# Shaping a minibinder against a TonB-like protein

The surface that this binder covered on its target, a TonB-like protein from Microvirga, centred on the exposed edge of a β-sheet. On one side lay a helix and a loop, each carrying a tryptophan, and on the other lay a sheet face of mixed polar and hydrophobic residues. All structures and outcomes described here were computed, with the predicted models judged at their interface, and none was measured.

Target sequence: MKQLAFGLTAVLLASTAAVAQQAPVGPPVNTLQEMGTALWSCWTPPPDTQNFQVTIRFSLKRSGEVLGKPMITYSTFNGTDEEQRIIMDRILASLDACTPVNLTPALGGAVAGRMLIMTFTSPSTKA

Starting binder, 71 residues: MKTIKVLMIGVKKDGKKEVLGEDEFEVESEELDKIFKKFNKKLQKEQKKLIKKYAKDKNYDQYIFFFFDDN

Backbone model:
């Protein structure tokens, strides 16, 4: 069967997809404060969230990608198990959405492999 | 002695974020490994200090604390 034309087109598409996966998120950052800002910029608080705290530990590669797997080192919720899962999933999705961080080469070299801790906390609000 | 840098962010109900302040504290090198593992009273204490220092009890629904190992 003659499918030679489809084969050639597929090769070109595969090449473009591979390149797109490496694009950093957001404008270049040169300081730890800018890096921190970039990392939490994707966080959108869930509605009606109360009395939670989640701490994650992670590191970045020189590229701004997450190195290895983020760890949730502490979590507490005043709610159901489903609510806890939603918040934890949203925090991890937030980290994924804002990485790779667009680190300058100098900042990337300075932070690569270093331990980062982010704590998301909602103090008690109304009953 | 090792230095831990901390950045504090306030998150308003509408989702707007602003940097409230930054600070640092020192820990002994052996304590450093503990502070980045499980629940840690030192981190909780530093968070309370920062809230008291920078968040004048208001408009913020959430806080984000970013701790960085400066070693």
């Amino acid at each position: 069967m003659k499918q030679l034309a489809f084969g050639l087109t597929a090769v070109l598409l595969a090449s473009t997809a591979a390149v797109a996966q490496q694009a950093p998120v957001g404008p270049p950052v040169n300081t730890l404060q800018e890096m921190g800002t970039a990392l939490w910029s994707c966080w959108t608080p869930p509605p009606d969230t109360q009395n939670f705290q989640v701490t994650i530990r992670f590191s970045l590669k020189r590229s701004g990608e997450v190195l290895g797997k983020p760890m949730i080192t502490y979590s507490t919720f005043n709610g159901t198990d489903e609510e806890q899962r939603i918040i934890m999933d949203r925090i991890l999705a937030s980290l994924d959405a804002c990485t790779p961080v667009n680190l300058t080469p100098a900042l990337g070299g300075a932070v690569a492999g270093r331990m980062l801790i982010m704590t998301f906390t909602s103090p008690s609000t109304k009953a | 002695m090792k230095t831990i840098k901390v950045l504090m962010i306030g998150v308003k109900k509408d989702g707007k974020k602003e940097v409230l302040g930054e600070d640092e504290f020192e820990v002994e090198s052996e304590e450093l490994d503990k502070i980045f593992k499980k629940f840690n009273k030192k981190l909780q204490k530093e968070q309370k200090k920062l809230i008291k220092k920078y968040a004048k009890d208001k408009n913020y629904d959430q806080y984000i604390f970013f701790f960085f190992d400066d070693n």

The binder's third strand paired with the sheet edge, its Tyr63, Phe65 and Phe67 forming backbone hydrogen bonds with target Thr121, Thr119 and Ile117. Each round mutated the best design so far, called the incumbent, and mutations were carried forward only when they improved on it.

## The paired strand and its neighbours

Round 1 tried Phe67Leu in the third strand, where the phenylalanine rested against target Ile117. The predicted verdict was an improved binder, and it became the incumbent. Leucine kept both the packing and the backbone bond. Nearby, binder Phe36 moved from target Met115 and Ile117 to Thr73, binder Phe39 moved from target Tyr74 to Ile117, and the backbone of binder Leu32 bonded to target Arg57. The smaller side chain may have let the first helix and adjoining loop settle differently.

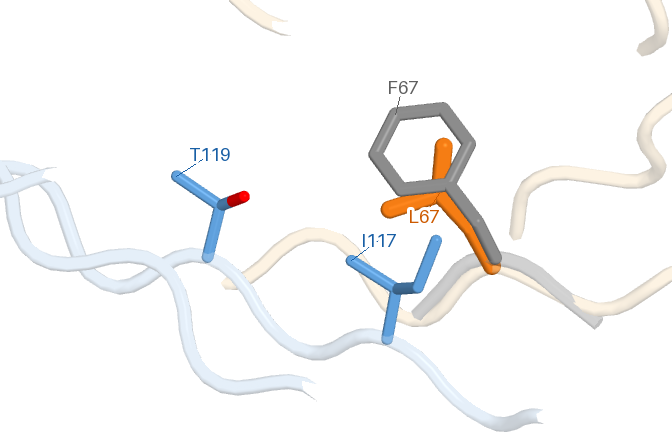
Phe67Leu beside target Ile117 and Thr119, with the old side chain in gray, the new one in orange and target residues in blue. In every panel, a dashed line is a polar contact in that particular model; the discussion ignores those that don't recur across predictions.

Round 2 made Gln47Met in the second helix, replacing a hydrogen-bond partner of target Gln53. I'd call it neutral for predicted binding, so the incumbent stayed. Methionine lay against target Thr119 instead, apparently trading a polar contact for packing of similar worth.

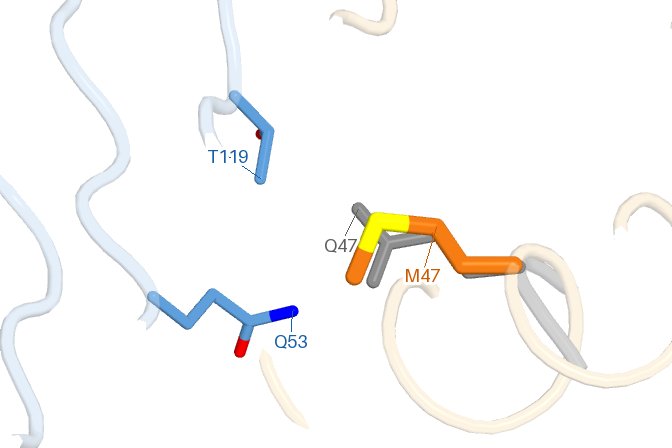
Gln47Met with target Gln53 and Thr119.

Round 3 combined Gln62Arg + Asn71Phe. In the third strand, Gln62 hydrogen-bonded to target Trp43 and Thr49 and touched Pro45, Phe52 and Ser122, while the binder's terminal Asn71 only grazed target Arg114. Predicted affinity went sharply down. Arginine still made contacts in the same niche, and phenylalanine reached target Leu32 and Val111, but the binder's first two strands lost packing against target Trp40 and Trp43. The long, charged arginine may have disturbed that region, although the pair did not separate the two effects.

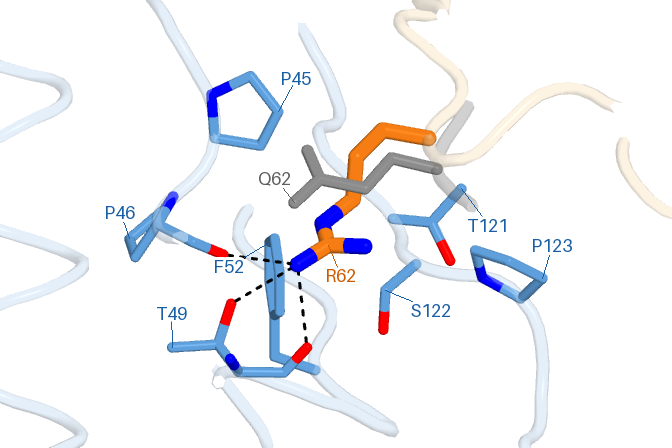
Gln62Arg among target Pro45, Pro46, Thr49, Phe52 and Ser122.

Round 4 changed the same glutamine alone, with Gln62Leu removing the amide that bonded to target Trp43 and Thr49. The modelled grip loosened greatly. Leucine touched target Trp43, Phe52 and Thr121 but made neither hydrogen bond, and binder Asp61 lost its backbone bond to target Ser122. Binder Lys17 and Val19 also lost tryptophan contacts. A branched, nonpolar side chain seemed a poor fit for this partly polar niche.

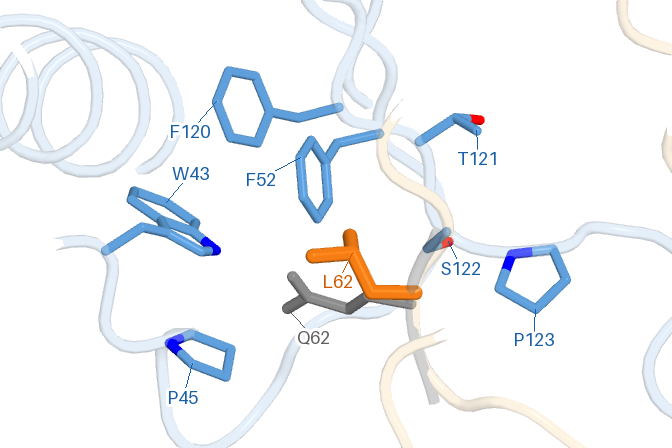
Gln62Leu among target Trp43, Pro45, Phe52, Thr121 and Ser122.

## The sheet face and the target helix

Round 5 introduced Gln44Met in the second helix, where glutamine hydrogen-bonded to target Gln53 and Tyr74. The computed effect on binding was detrimental. Methionine merely leaned on Gln53, and the binder's first helix lost its contacts with target Arg57 and Thr73. The likely cost was the loss of a polar group facing two polar partners.

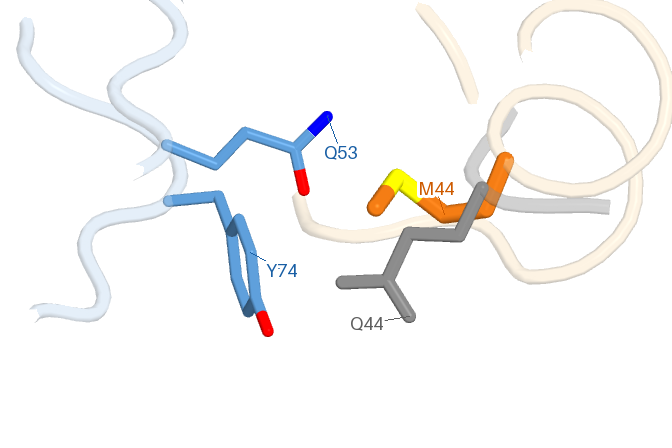
Gln44Met with target Gln53 and Tyr74.

Round 6 paired Leu7Gln + Gln44Glu. Leu7, in the first strand, lay against target Gln33 and Trp40, and Gln44 held the bonds just described. The variant was predicted to be on par with the incumbent and was set aside. Gln7 hydrogen-bonded to target Trp40 and binder Lys17 gained a bond to the backbone of target Ser41, whereas Glu44 scarcely reached Gln53 and Tyr74. A gain at one site may have cancelled a loss at the other.

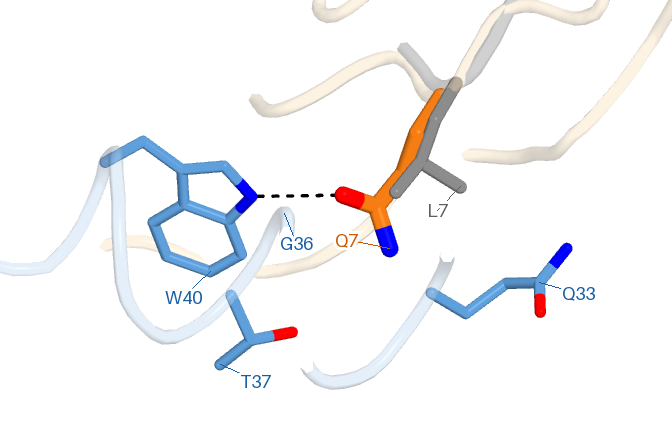
Leu7Gln beside target Gln33, Gly36, Thr37 and Trp40.

Round 7 tested Phe39Leu in the loop between the binder's helices, where the ring pressed on target Ile117. The predicted verdict was a badly impaired binder. Leucine only brushed target Tyr74, and binder Leu32 and Phe36 let go of target Arg57, with Phe36 returning to Met115 and Ile117. A flat ring probably filled this space in a way that leucine could not.

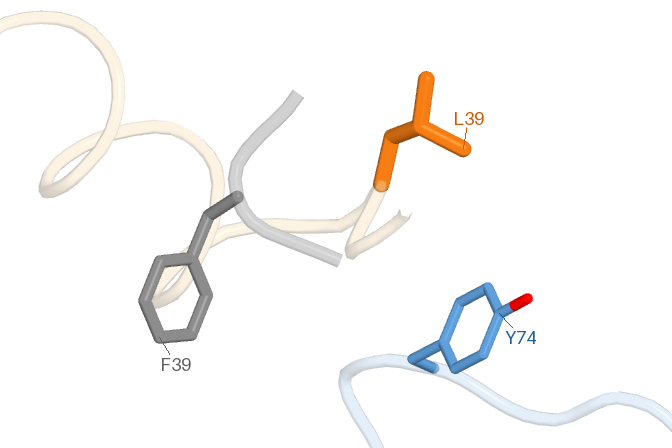
Phe39Leu near target Tyr74, with the old binder laid onto the new pose.

Round 8 brought Leu32Gln + Asp61Ile. Binder Leu32, in the first helix, touched target Met115 and bonded through its backbone to Arg57. Asp61, in the third strand, made a salt bridge with target Lys126 and a backbone bond to Ser122. I'd call the pair neutral for computed binding, and it was not kept. Gln32 had no lasting contact, while Ile61 found target Pro45 and binder Lys17 met target Ser41. Either the lost interactions were worth little or the new packing made up for them.

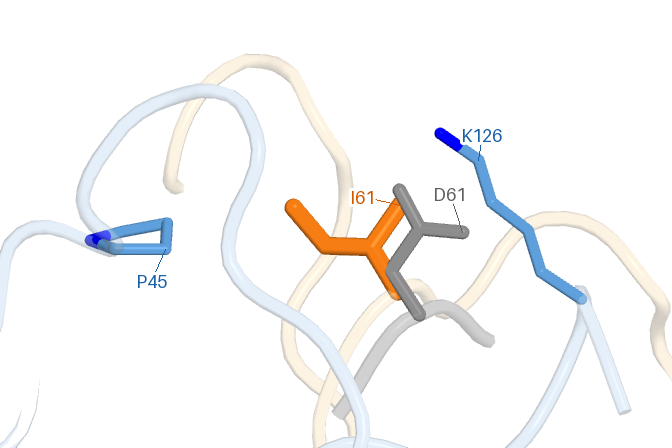
Asp61Ile with target Pro45 and Lys126.

Round 9 tried Phe36Tyr + Asp69Glu. Phe36, in the first helix, sat against target Arg57, Met71 and Thr73, and the backbone of Asp69, in the third strand, bonded to target Arg114. Predicted affinity went up, and both mutations entered the incumbent. Tyr36 lay against target Arg57, Met115 and Ile117 and made a backbone bond to Arg57, as binder Leu32 lost its own. Binder Ile35 reached target Ile117, and binder Phe39 left that residue and formed a backbone bond with target Thr73. Glu69 simply kept the bond to Arg114. A reseated helix was a plausible cause, but neither mutation was tested alone.

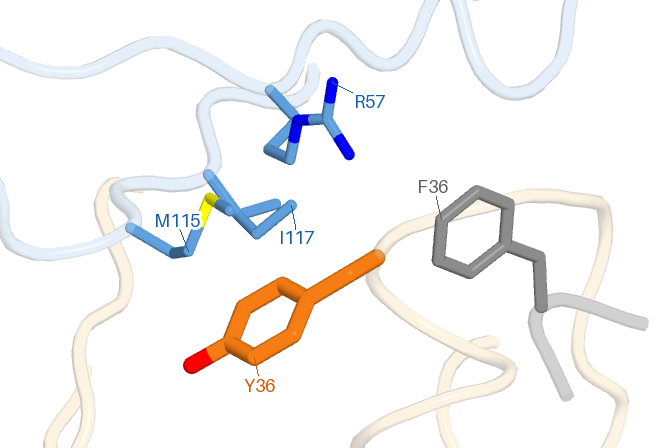
Phe36Tyr with target Arg57, Met115 and Ile117, the old binder superimposed on the new pose.

Round 10 revisited two mutations as Leu7Gln + Gln47Met. By then Leu7 touched target Gln33 and Gly36 but no longer Trp40, and Gln47 hydrogen-bonded to target Thr119. The modelled grip tightened, and both were carried forward. Gln7 bonded to target Trp40 and the backbone of Gln33, while Met47 rested on Thr119. An amide can both donate and accept hydrogen bonds, which may suit a site beside an indole ring and helical backbone. Because Gln47Met had been neutral earlier, Gln7 was the likelier contributor, though that comparison involved a different incumbent.

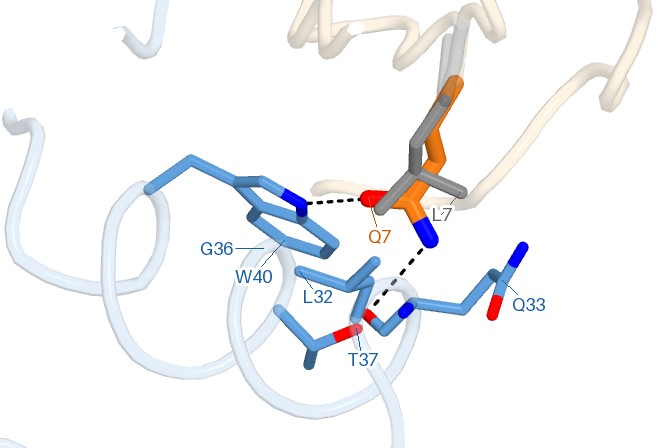
Leu7Gln against target Leu32, Gln33, Gly36, Thr37 and Trp40.

## Around the target's proline and tryptophans

Round 11 made Val11Pro + Gln44Ala. Val11, in the first strand, touched target Pro45, and Gln44 bonded to target Gln53. The effect on predicted binding was strongly detrimental. Neither new residue held a stable contact with the target. Proline lacks the backbone NH used in strand pairing and alanine has no polar side chain, so either could have contributed.

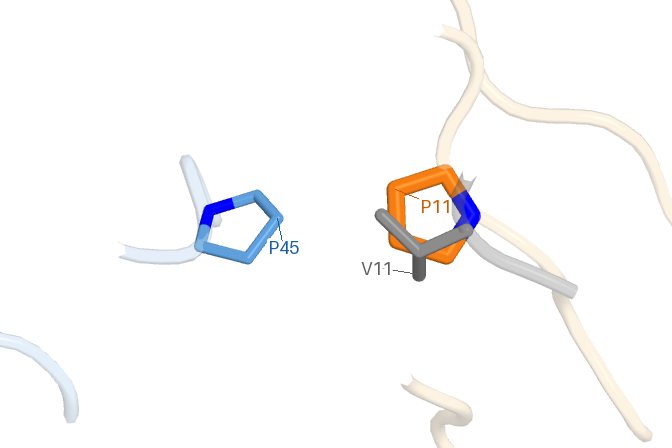
Val11Pro beside target Pro45.

Round 12 altered the middle of the third strand with Ile64Tyr + Phe65Tyr. Ile64 nestled among target Trp40, Trp43 and Phe120, while Phe65 paired with target Thr119 and covered it and Thr121. The prediction was a far poorer binder than the incumbent. The variant could not be placed reliably on the target, so there were no trustworthy contacts to explain the result. One possibility was that tyrosine was too large for the aromatic pocket that had held Ile64.

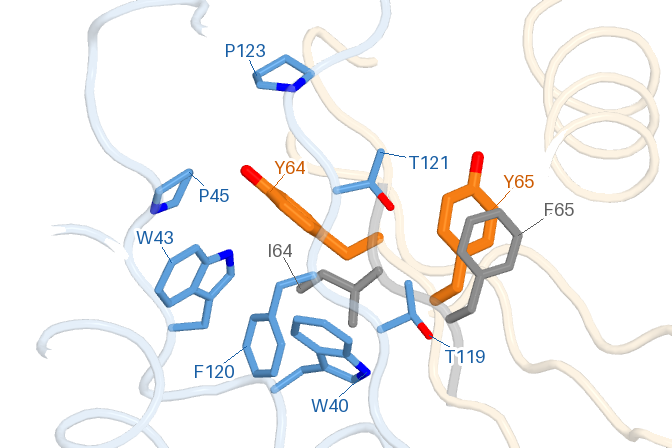
Ile64Tyr + Phe65Tyr with target Trp40, Trp43, Thr119, Phe120 and Thr121.

## The binder's loop and the sheet edge

Round 13 tested Phe39His + Met47Gln, the latter restoring the starting residue. Phe39 now lay against target Tyr74, and Met47 against target Thr119. The computed verdict was an equivalent binder, and the incumbent stood. His39 kept the Tyr74 contact and made a backbone bond with target Thr73, while Gln47 hydrogen-bonded to Thr119. Histidine's flat ring may have preserved what leucine had lacked in round 7.

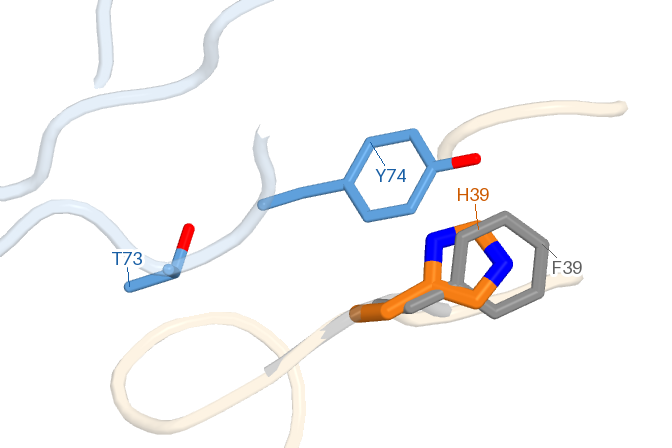
Phe39His with target Thr73 and Tyr74.

Round 14 combined Phe39His + Phe68Leu, replacing the loop ring on target Tyr74 and a third-strand ring on target Leu32. I'd call this neutral for predicted binding too, and neither mutation was kept. His39 again met Tyr74, and Leu68 touched target Leu32 and Leu116. That aliphatic patch appeared to accept either hydrophobic side chain.

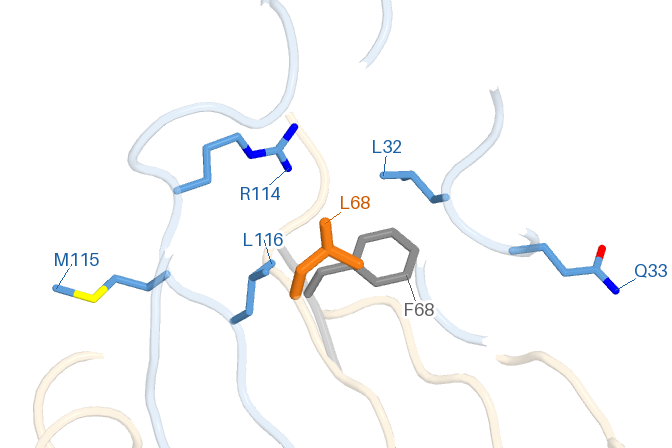
Phe68Leu near target Leu32, Gln33, Arg114, Met115 and Leu116.

Round 15 tried Met47Leu + Gln62Asn. Met47 touched target Thr119, and Gln62 bonded to target Trp43 while contacting Pro45, Phe52 and Ser122. Predicted affinity stayed flat, leaving the incumbent in place. Leu47 kept Thr119, Asn62 retained only Pro45, and binder Ile35 regained a contact with target Ile117. The bond to Trp43 therefore looked dispensable, and the damage in round 4 may have owed more to leucine's shape or greasiness than to that missing bond.

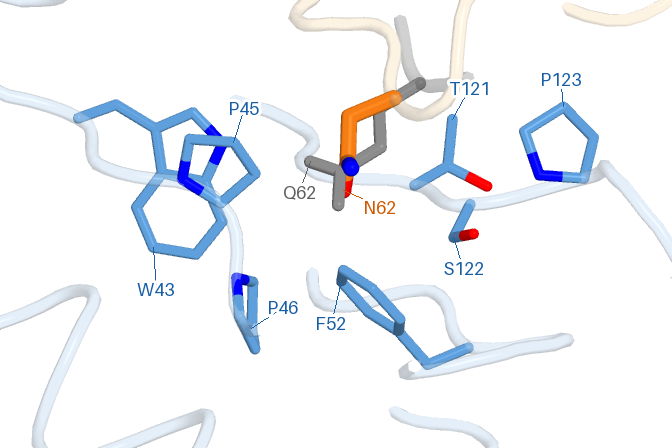
Gln62Asn among target Trp43, Pro45, Phe52 and Ser122.

Round 16 introduced Ile64Trp + Asn71Glu. Ile64 occupied the pocket formed by target Trp40, Trp43 and Phe120, and Asn71 skimmed target Arg114. The modelled grip loosened greatly. Trp64 touched the same aromatics and target Pro45, while Glu71 remained at the fringe. Across the sheet, binder Tyr36 lost its backbone bond to target Arg57 and its packing against Met115 and Ile117. The bulky indole probably pushed the binder out of position, although it was not tested alone.

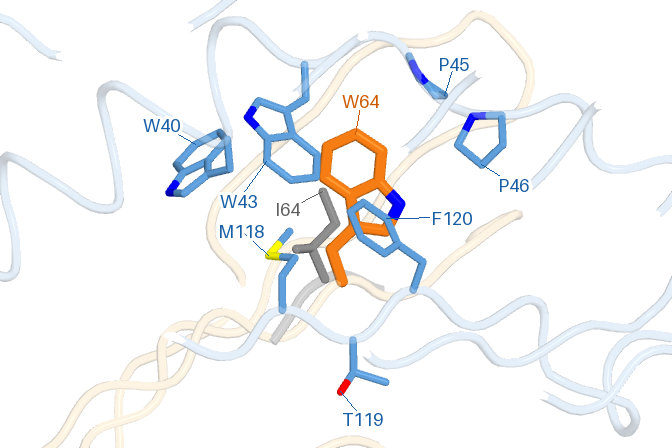
Ile64Trp among target Trp40, Trp43, Pro45 and Phe120.

## The whole interface

The best design was the incumbent from round 10, carrying Leu7Gln + Phe36Tyr + Gln47Met + Phe67Leu + Asp69Glu. It was predicted to bind far better than the start, with a confidently modelled interface.

Final sequence: MKTIKVQMIGVKKDGKKEVLGEDEFEVESEELDKIYKKFNKKLQKEMKKLIKKYAKDKNYDQYIFFLFEDN

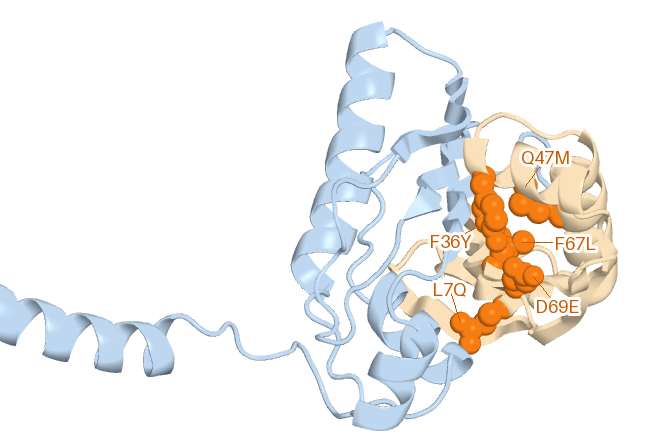
The final complex, with the target in pale blue, the binder in pale orange and the side chains that differ from the start as orange spheres.

The predictions favored a binder strand paired with the target's sheet edge through positions 63, 65 and 67, with leucine preferred to phenylalanine at 67. Along that strand, Ile64 filled the aromatic pocket, while Phe66, never varied, and a hydrophobic residue at 68 covered the target helix.

On the flanks, the favored design placed glutamine at 7 beside target Trp40, valine at 11 on target Pro45, tyrosine at 36 against target Arg57, a flat ring at 39 and a polar residue, preferably glutamine, at 44. Position 62 suited a neutral amide, whereas 47 accepted glutamine, methionine or leucine.

The predictions argued against leucine at binder positions 39 and 62 and methionine at 44. With less certainty, because these came in paired mutations, they also disfavored large aromatics at 64, arginine at 62, proline at 11 and alanine at 44.